# Reading a nanobody interface on a phenylacetic acid degradation protein

The nanobody covers a patch of helix, strands and connecting loops on its target, a phenylacetic acid degradation protein from Paracoccus.

Target sequence: MGIRILHADRDAVAATMPAVEGLSNRNGVLHGGAIMGLADHVGGTAATINLGPGQATTTLESKTNFLRPIRIGDTAHARCVALHRGRTAMIWQTTITRDDGKVAAIVTQTQMILEWRDGG

Starting nanobody: QVKLEESGGGSVQAGGSLRLSCAASGHIGKDYAMGWFRQVPGKEREGVARIIVRYDVSWYADSVRDRFTISQDNAKNTVYLQMNSLKLEDTAIYYCTLTDTSGHSSYSRKEVWGQGTQVTVSS

Here is the predicted structure of the unmutated complex.
Amino acid sequence: MGIRILHADRDAVAATMPAVEGLSNRNGVLHGGAIMGLADHVGGTAATINLGPGQATTTLESKTNFLRPIRIGDTAHARCVALHRGRTAMIWQTTITRDDGKVAAIVTQTQMILEWRDGG
Amino acid sequence: QVKLEESGGGSVQAGGSLRLSCAASGHIGKDYAMGWFRQVPGKEREGVARIIVRYDVSWYADSVRDRFTISQDNAKNTVYLQMNSLKLEDTAIYYCTLTDTSGHSSYSRKEVWGQGTQVTVSS
């Protein structure tokens, strides 16, 4: 999918994804599934960075609001930040913007924190 | 197949310092984490420290924060645990671990474990 992580630390993950033809729907617009994939990648990275040894995470919920199209030839810019970091769950929000700076999607994810066990 | 070689354990008086090393060899991807658990016999393993190698981002258990520092030498696929201001309760077997972090699913992750190195803190 051409996702490139530009920055990652405990508090934020930033990434880009070029809107290429292979990710297009029939209308020359970046497919909604690709937008959700970008958000899953940055949200998963943010969650993984915030785990200790023997911990794992899984997505309990992910909600996407599609607000504006991203045309083929543009770039999707993702920035993921924490809304909540608890002992058993984290909430991450990814804002996806176009090259013109306008918001194209907002994704909110609940990530469960699990203890890794030798059962897996 | 990844192998881990731990070193640097031993005995030290309370308040002293030790430095553990863990070198990884074999087929290692680009996205992995390395870290340490410790275990006192008869008790559950406790996570101590973890570093996400690609992003150089560290995690510490509250019990060791500000006393222990994890660092890496990427050229050698090696991580270090600098343990300062050691306490009696830090006495344990310390196990190095390596985990593939390239996927987002946590249910299929496998951890590679070292054989462990003893750290003993005496008064």

All structures and effects on binding come from computation, not measurement. Numbering is sequential along each chain, with no antibody scheme, and residues belong to the binder unless marked as the target's. Each candidate is made from, and compared with, the template: the best design so far.

## CDR2 and CDR3 across the site

Problem: What do R50W in CDR2 and R109N in CDR3 do?

Solution: Predicted binding is essentially unchanged, so the template stays. W50 still lies against target G52 and P53 but loses arginine's hydrogen bonds to the backbone of target T48 and L51. N109 and E111 settle against target W116, perhaps compensating.

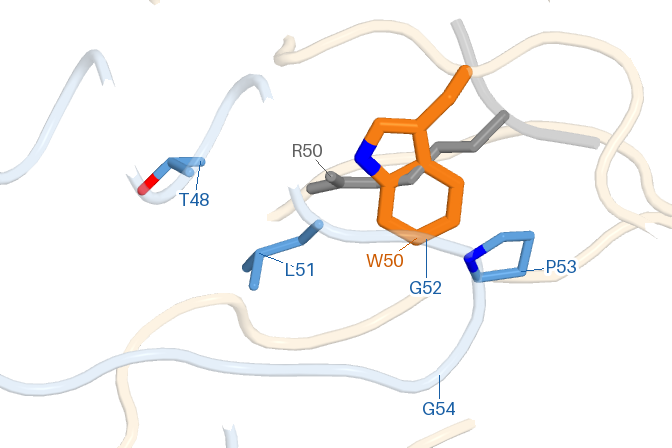
R50W beside target T48 and L51 to G54, with the old side chain gray, the new one orange and target residues blue. The close-ups each come from a single predicted structure, whose polar contacts are dashed; a bond that most other predictions lack is treated as absent in the text.

Problem: How does V57N in CDR2 fare with S106M in CDR3?

Solution: Computed binding goes down, and both are dropped. In the template, V57 touches target I49, while S106 meets target A56 and hydrogen-bonds to the target T57 backbone. The candidate cannot be placed reliably, leaving the cause unresolved.

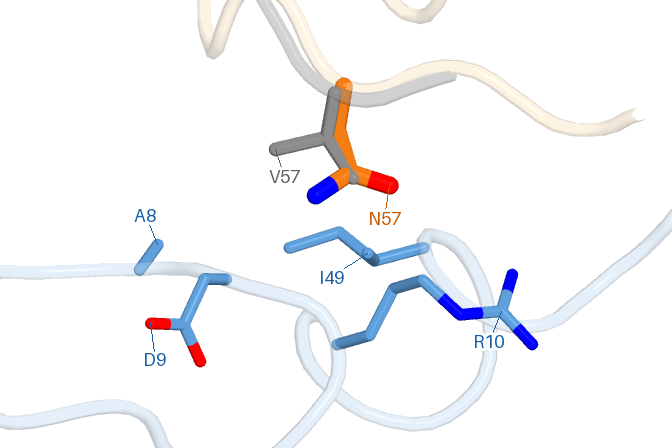
V57N near target A8, D9, R10 and I49.

Problem: What about V57W with R109V?

Solution: This candidate is expected to be a weaker binder and is set aside. Tryptophan may be too bulky beside target I49, but the pose is uncertain, and R109, which grazes target W116, changes too.

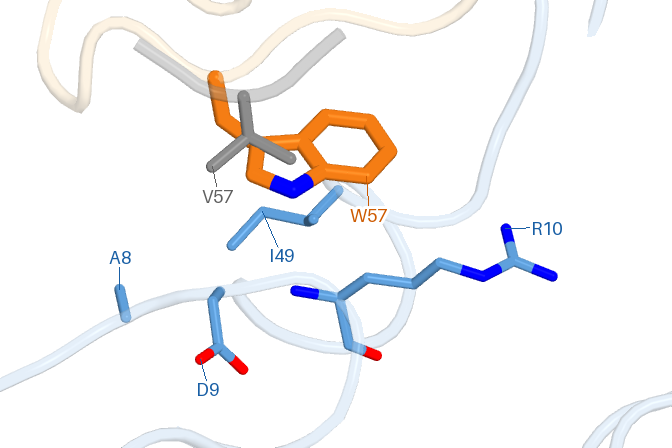
V57W near target A8, D9, R10 and I49.

## Along the target's helix and strand

Problem: What follows from H104Q and E111S, both in CDR3?

Solution: Computed binding holds about level, and neither is kept. H104 rests on target G44, whereas Q104 only brushes target D40, H41 and G44. S111 gives up faint contacts with target G54 and W116, while the S58 backbone gains a hydrogen bond to target R10.

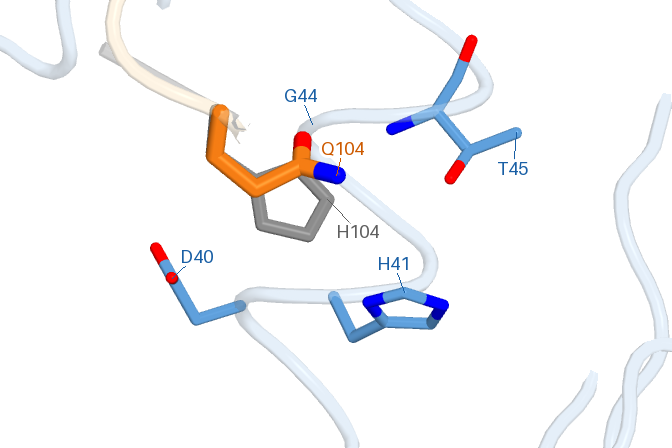
H104Q beside target D40, H41, G44 and T45.

Problem: How does H104L behave alone?

Solution: Predicted binding is about the same, so histidine stays. Leucine trades target G44 for target H41, suggesting that this helix surface accepts a nonpolar neighbor too.

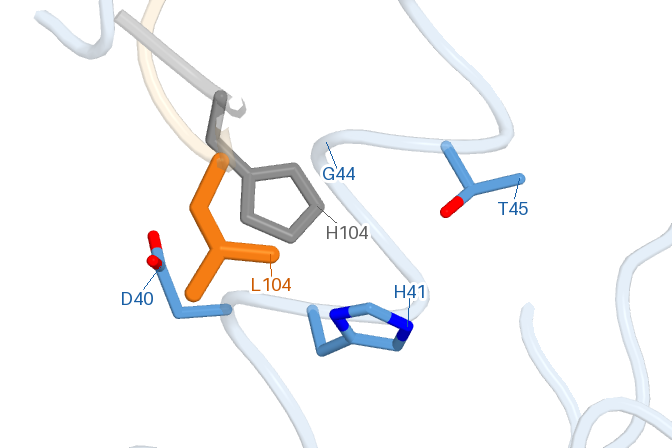
H104L beside target D40, H41, G44 and T45.

Problem: What does T99E in CDR3 do?

Solution: It is predicted to improve binding and enters the template. T99 has no lasting partner on the target, while the longer glutamate just reaches target Q55. So faint a contact hardly explains the gain.

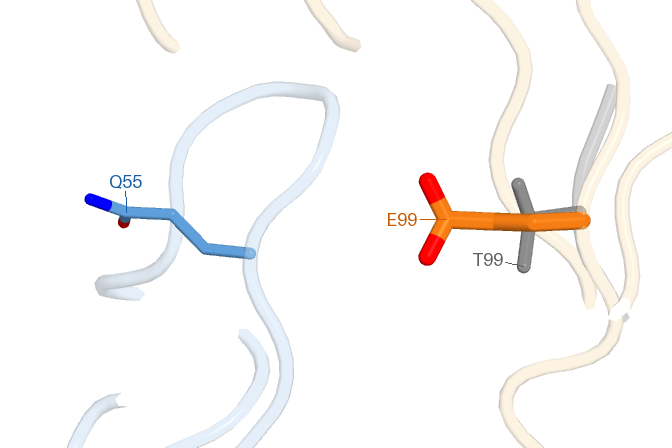
T99E near target Q55.

Problem: What happens with I52V in CDR2 and S105D in CDR3?

Solution: The modelled interface improves, and both are carried forward. The smaller V52 only skims target T48 and I49, loosening isoleucine's contact with the latter. S105 hydrogen-bonds to target T58; D105 leans on that residue and hydrogen-bonds to target T59, including its backbone. These bonds may outweigh repulsion from nearby target D40, though neither mutation is tested alone.

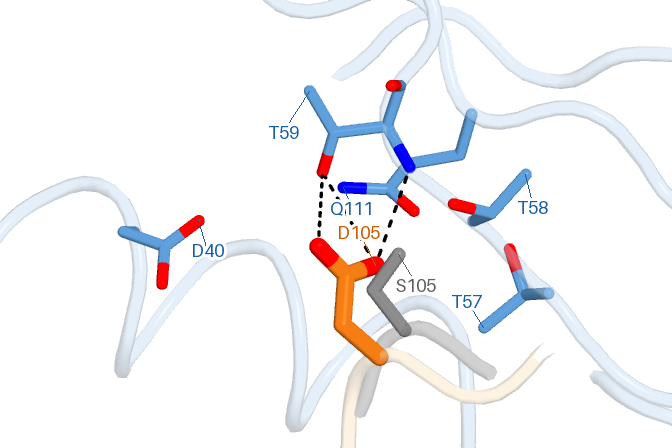
S105D among target D40, T57, T58, T59 and Q111.

## From target I49 across to W116

Problem: How do Y55E in CDR2 and E111Y fare together?

Solution: Predicted binding hardly moves, and the template stands. E55 keeps target A8 and I49 but loses the ring's contacts with target I5 and T45. Y111 retains a hydrogen bond to the target G54 backbone but leaves target W116. Elsewhere, H104 loses packing against target T45 and a bond to target T48, possibly offset by an S58 backbone bond to target R10.

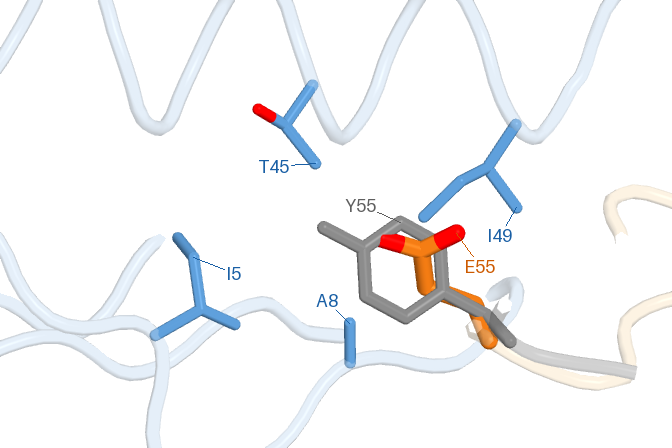
Y55E beside target I5, A8, T45 and I49.

Problem: What is the effect of R109L?

Solution: Computed binding is much the same, so arginine remains. Leucine preserves the contact with target W116 and adds target G54, suggesting that positive charge is dispensable here.

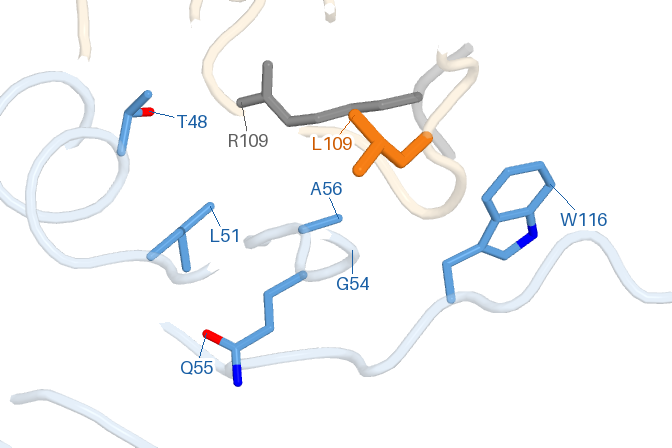
R109L near target G54, Q55, A56 and W116.

Problem: What does R50Y do?

Solution: Predicted binding is sharply reduced, and the candidate is discarded. R50 hydrogen-bonds to the backbone of target T48 and L51 and lies along target L51 to P53. Tyrosine probably cannot reproduce that multiple hydrogen bonding, although no reliable pose confirms this. The earlier tolerance of R50W may reflect its larger ring, the accompanying R109N or the different template.

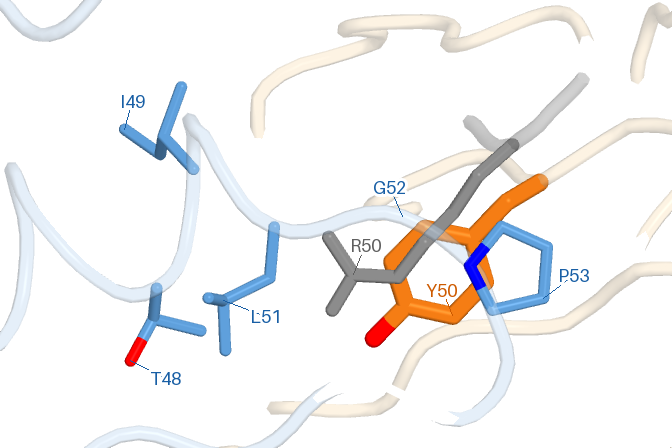
R50Y beside target T48, I49 and L51 to P53.

Problem: How does H104R compare?

Solution: The modelled interface is about as good, and the template is retained. H104 here rests on target G44 and T45 and hydrogen-bonds to target T45 and T48; arginine merely grazes target T59. D105 and Y107 also lose packing against target T58, and Y107 leaves target L114. The contacts do not explain why this costs so little.

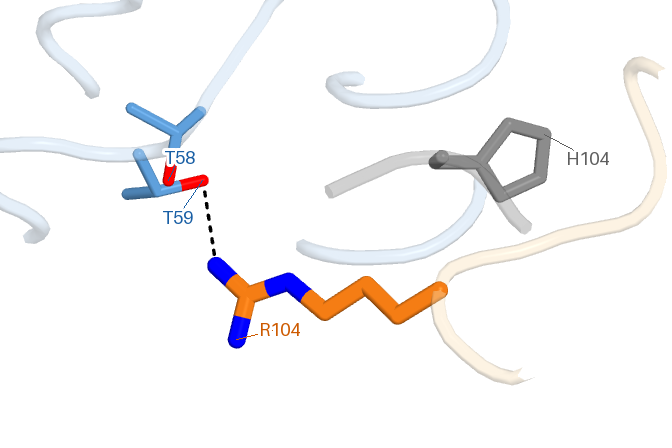
H104R near target T58 and T59, with the old binder laid onto the new pose.

Problem: What comes of R109F?

Solution: Predicted binding is effectively unchanged, and the mutation is not adopted. A backbone hydrogen bond to target W116 replaces arginine's packing there, perhaps balancing the contacts lost between E111 and target W116 and between Y107 and target L114.

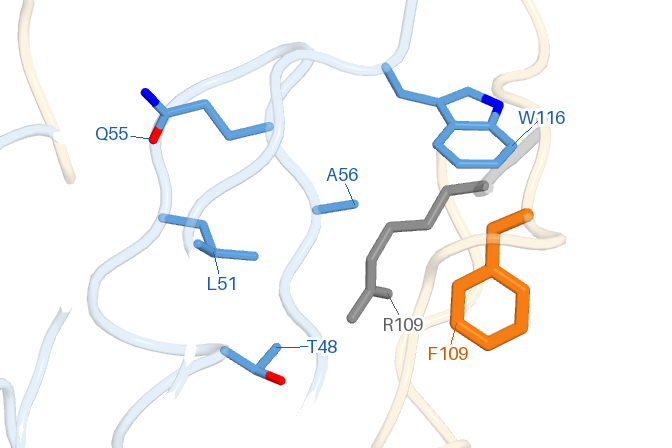
R109F near target Q55, A56 and W116.

## The CDR2 face and its neighbors

Problem: What do W59Y in CDR2 and S106A do together?

Solution: Computed binding goes up, and both join the template. W59 covers target L51 to P53; Y59 covers target R10 and N50 to G52, and hydrogen-bonds to target N50. A106 keeps the backbone-to-backbone bond with target T57, which needs no serine hydroxyl. Framework W113 gains target W116, while F37, D105 and Y107 lose packing against target P53, T58 and L114, respectively. Tyrosine's new bond is a plausible contributor, but the two mutations cannot be separated.

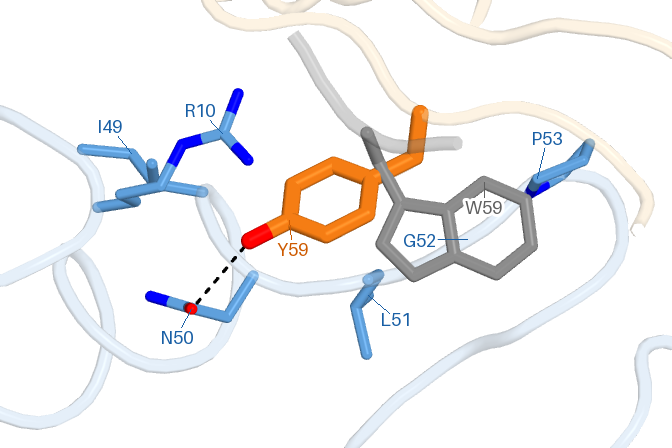
W59Y beside target R10 and I49 to P53.

Problem: How does V57N fare alone?

Solution: It is predicted to impair binding, so valine stays. V57 touches target R10 and I49, while N57 keeps only the latter. A polar amide probably suits this nonpolar contact less well.

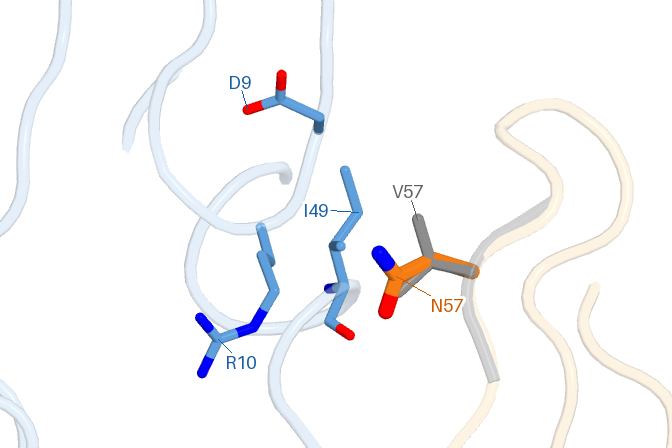
V57N near target D9, R10 and I49.

Problem: What about V57A with R109F?

Solution: The modelled interface deteriorates, and neither is kept. A57 loses target R10 and scarcely reaches target I49, while F109 holds target W116 and adds target A56. Y59 exchanges target N50, hydrogen bond included, for target P53, and Y55 loses target I5. Since R109F alone is neutral on an earlier template, shrinking V57 is the likelier cause.

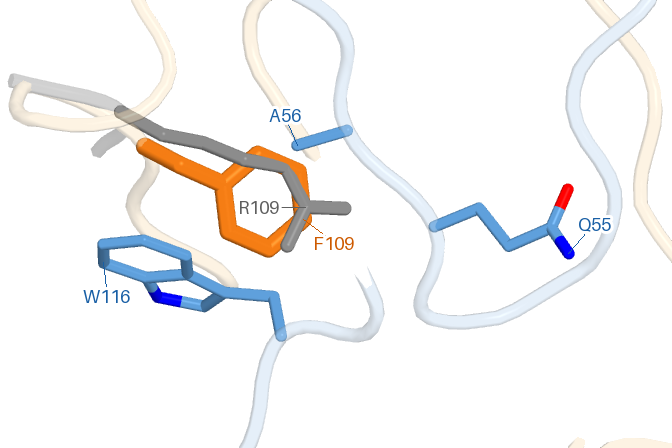
R109F beside target Q55, A56 and W116.

Problem: What is the effect of R50L?

Solution: Computed binding goes down steeply, and arginine is retained. The candidate's placement is uncertain, but a leucine side chain cannot donate R50's hydrogen bonds to target T48 and L51, and it probably covers less of the adjoining loop.

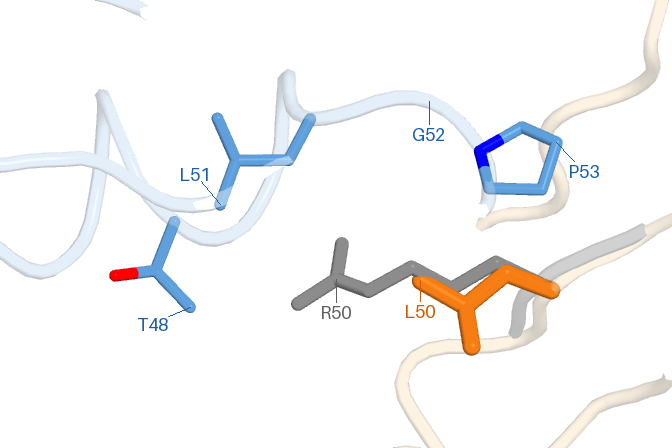
R50L near target T48 and L51 to P53, with the variant laid onto the earlier design's pose.

Problem: What follows from R54Y in CDR2 and G103S in CDR3?

Solution: Predicted binding is reduced, leaving the template as it is. Y54 loses arginine's glancing contact with target I5, neither residue at 103 engages the target consistently, and V57 loses target R10. Altered loop shape is possible, but the direct contacts explain little.

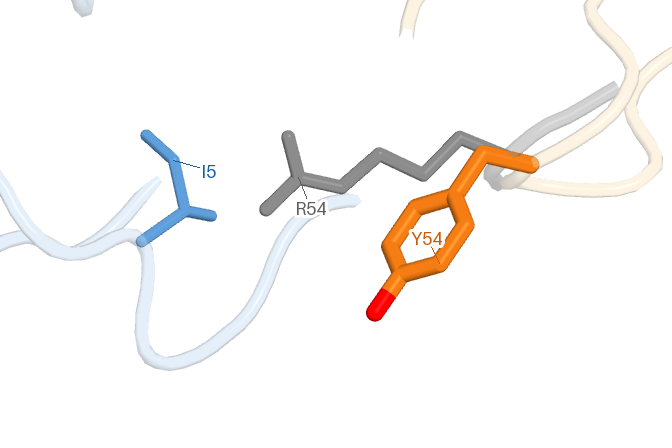
R54Y near target I5.

## The whole interface

The best design carries I52V, W59Y, T99E, S105D and S106A. It is expected to be a far stronger binder than the start, with moderate confidence in its predicted interface.

Final sequence: QVKLEESGGGSVQAGGSLRLSCAASGHIGKDYAMGWFRQVPGKEREGVARIVVRYDVSYYADSVRDRFTISQDNAKNTVYLQMNSLKLEDTAIYYCTLEDTSGHDAYSRKEVWGQGTQVTVSS

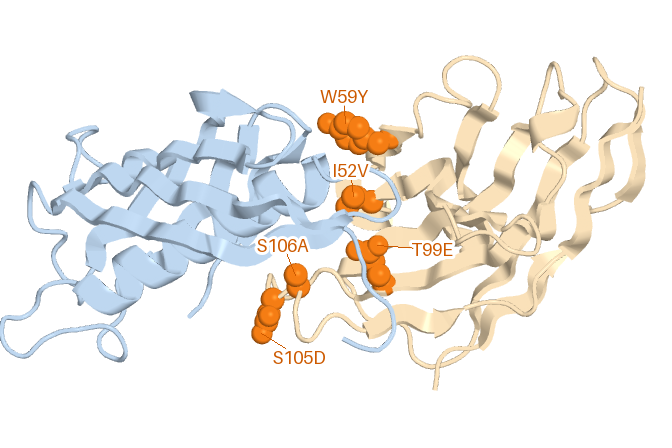
The final complex, with the target pale blue, the binder pale orange and side chains that differ from the start as orange spheres.

In CDR2, the predictions favor arginine at 50, bonding to the backbone of target T48 and L51, and a compact, nonpolar valine at 57 against target R10 and I49. V52 and Y55 also gather around target I49, while Y59, favored together with A106, offers both a ring and a hydrogen bond to target N50.

In CDR3, they favor glutamate at 99, for unclear reasons, and aspartate at 105 when paired with V52. A small residue at 106 suffices for backbone pairing with target T57. R109, E111 and framework W113 surround target W116, although position 109, like 104, accepts varied side chains without a predicted gain.

The changes to avoid are tyrosine or leucine at 50 and asparagine at 57. On the weaker evidence of paired mutations, the predictions also disfavor alanine or tryptophan at 57, and R54Y combined with G103S.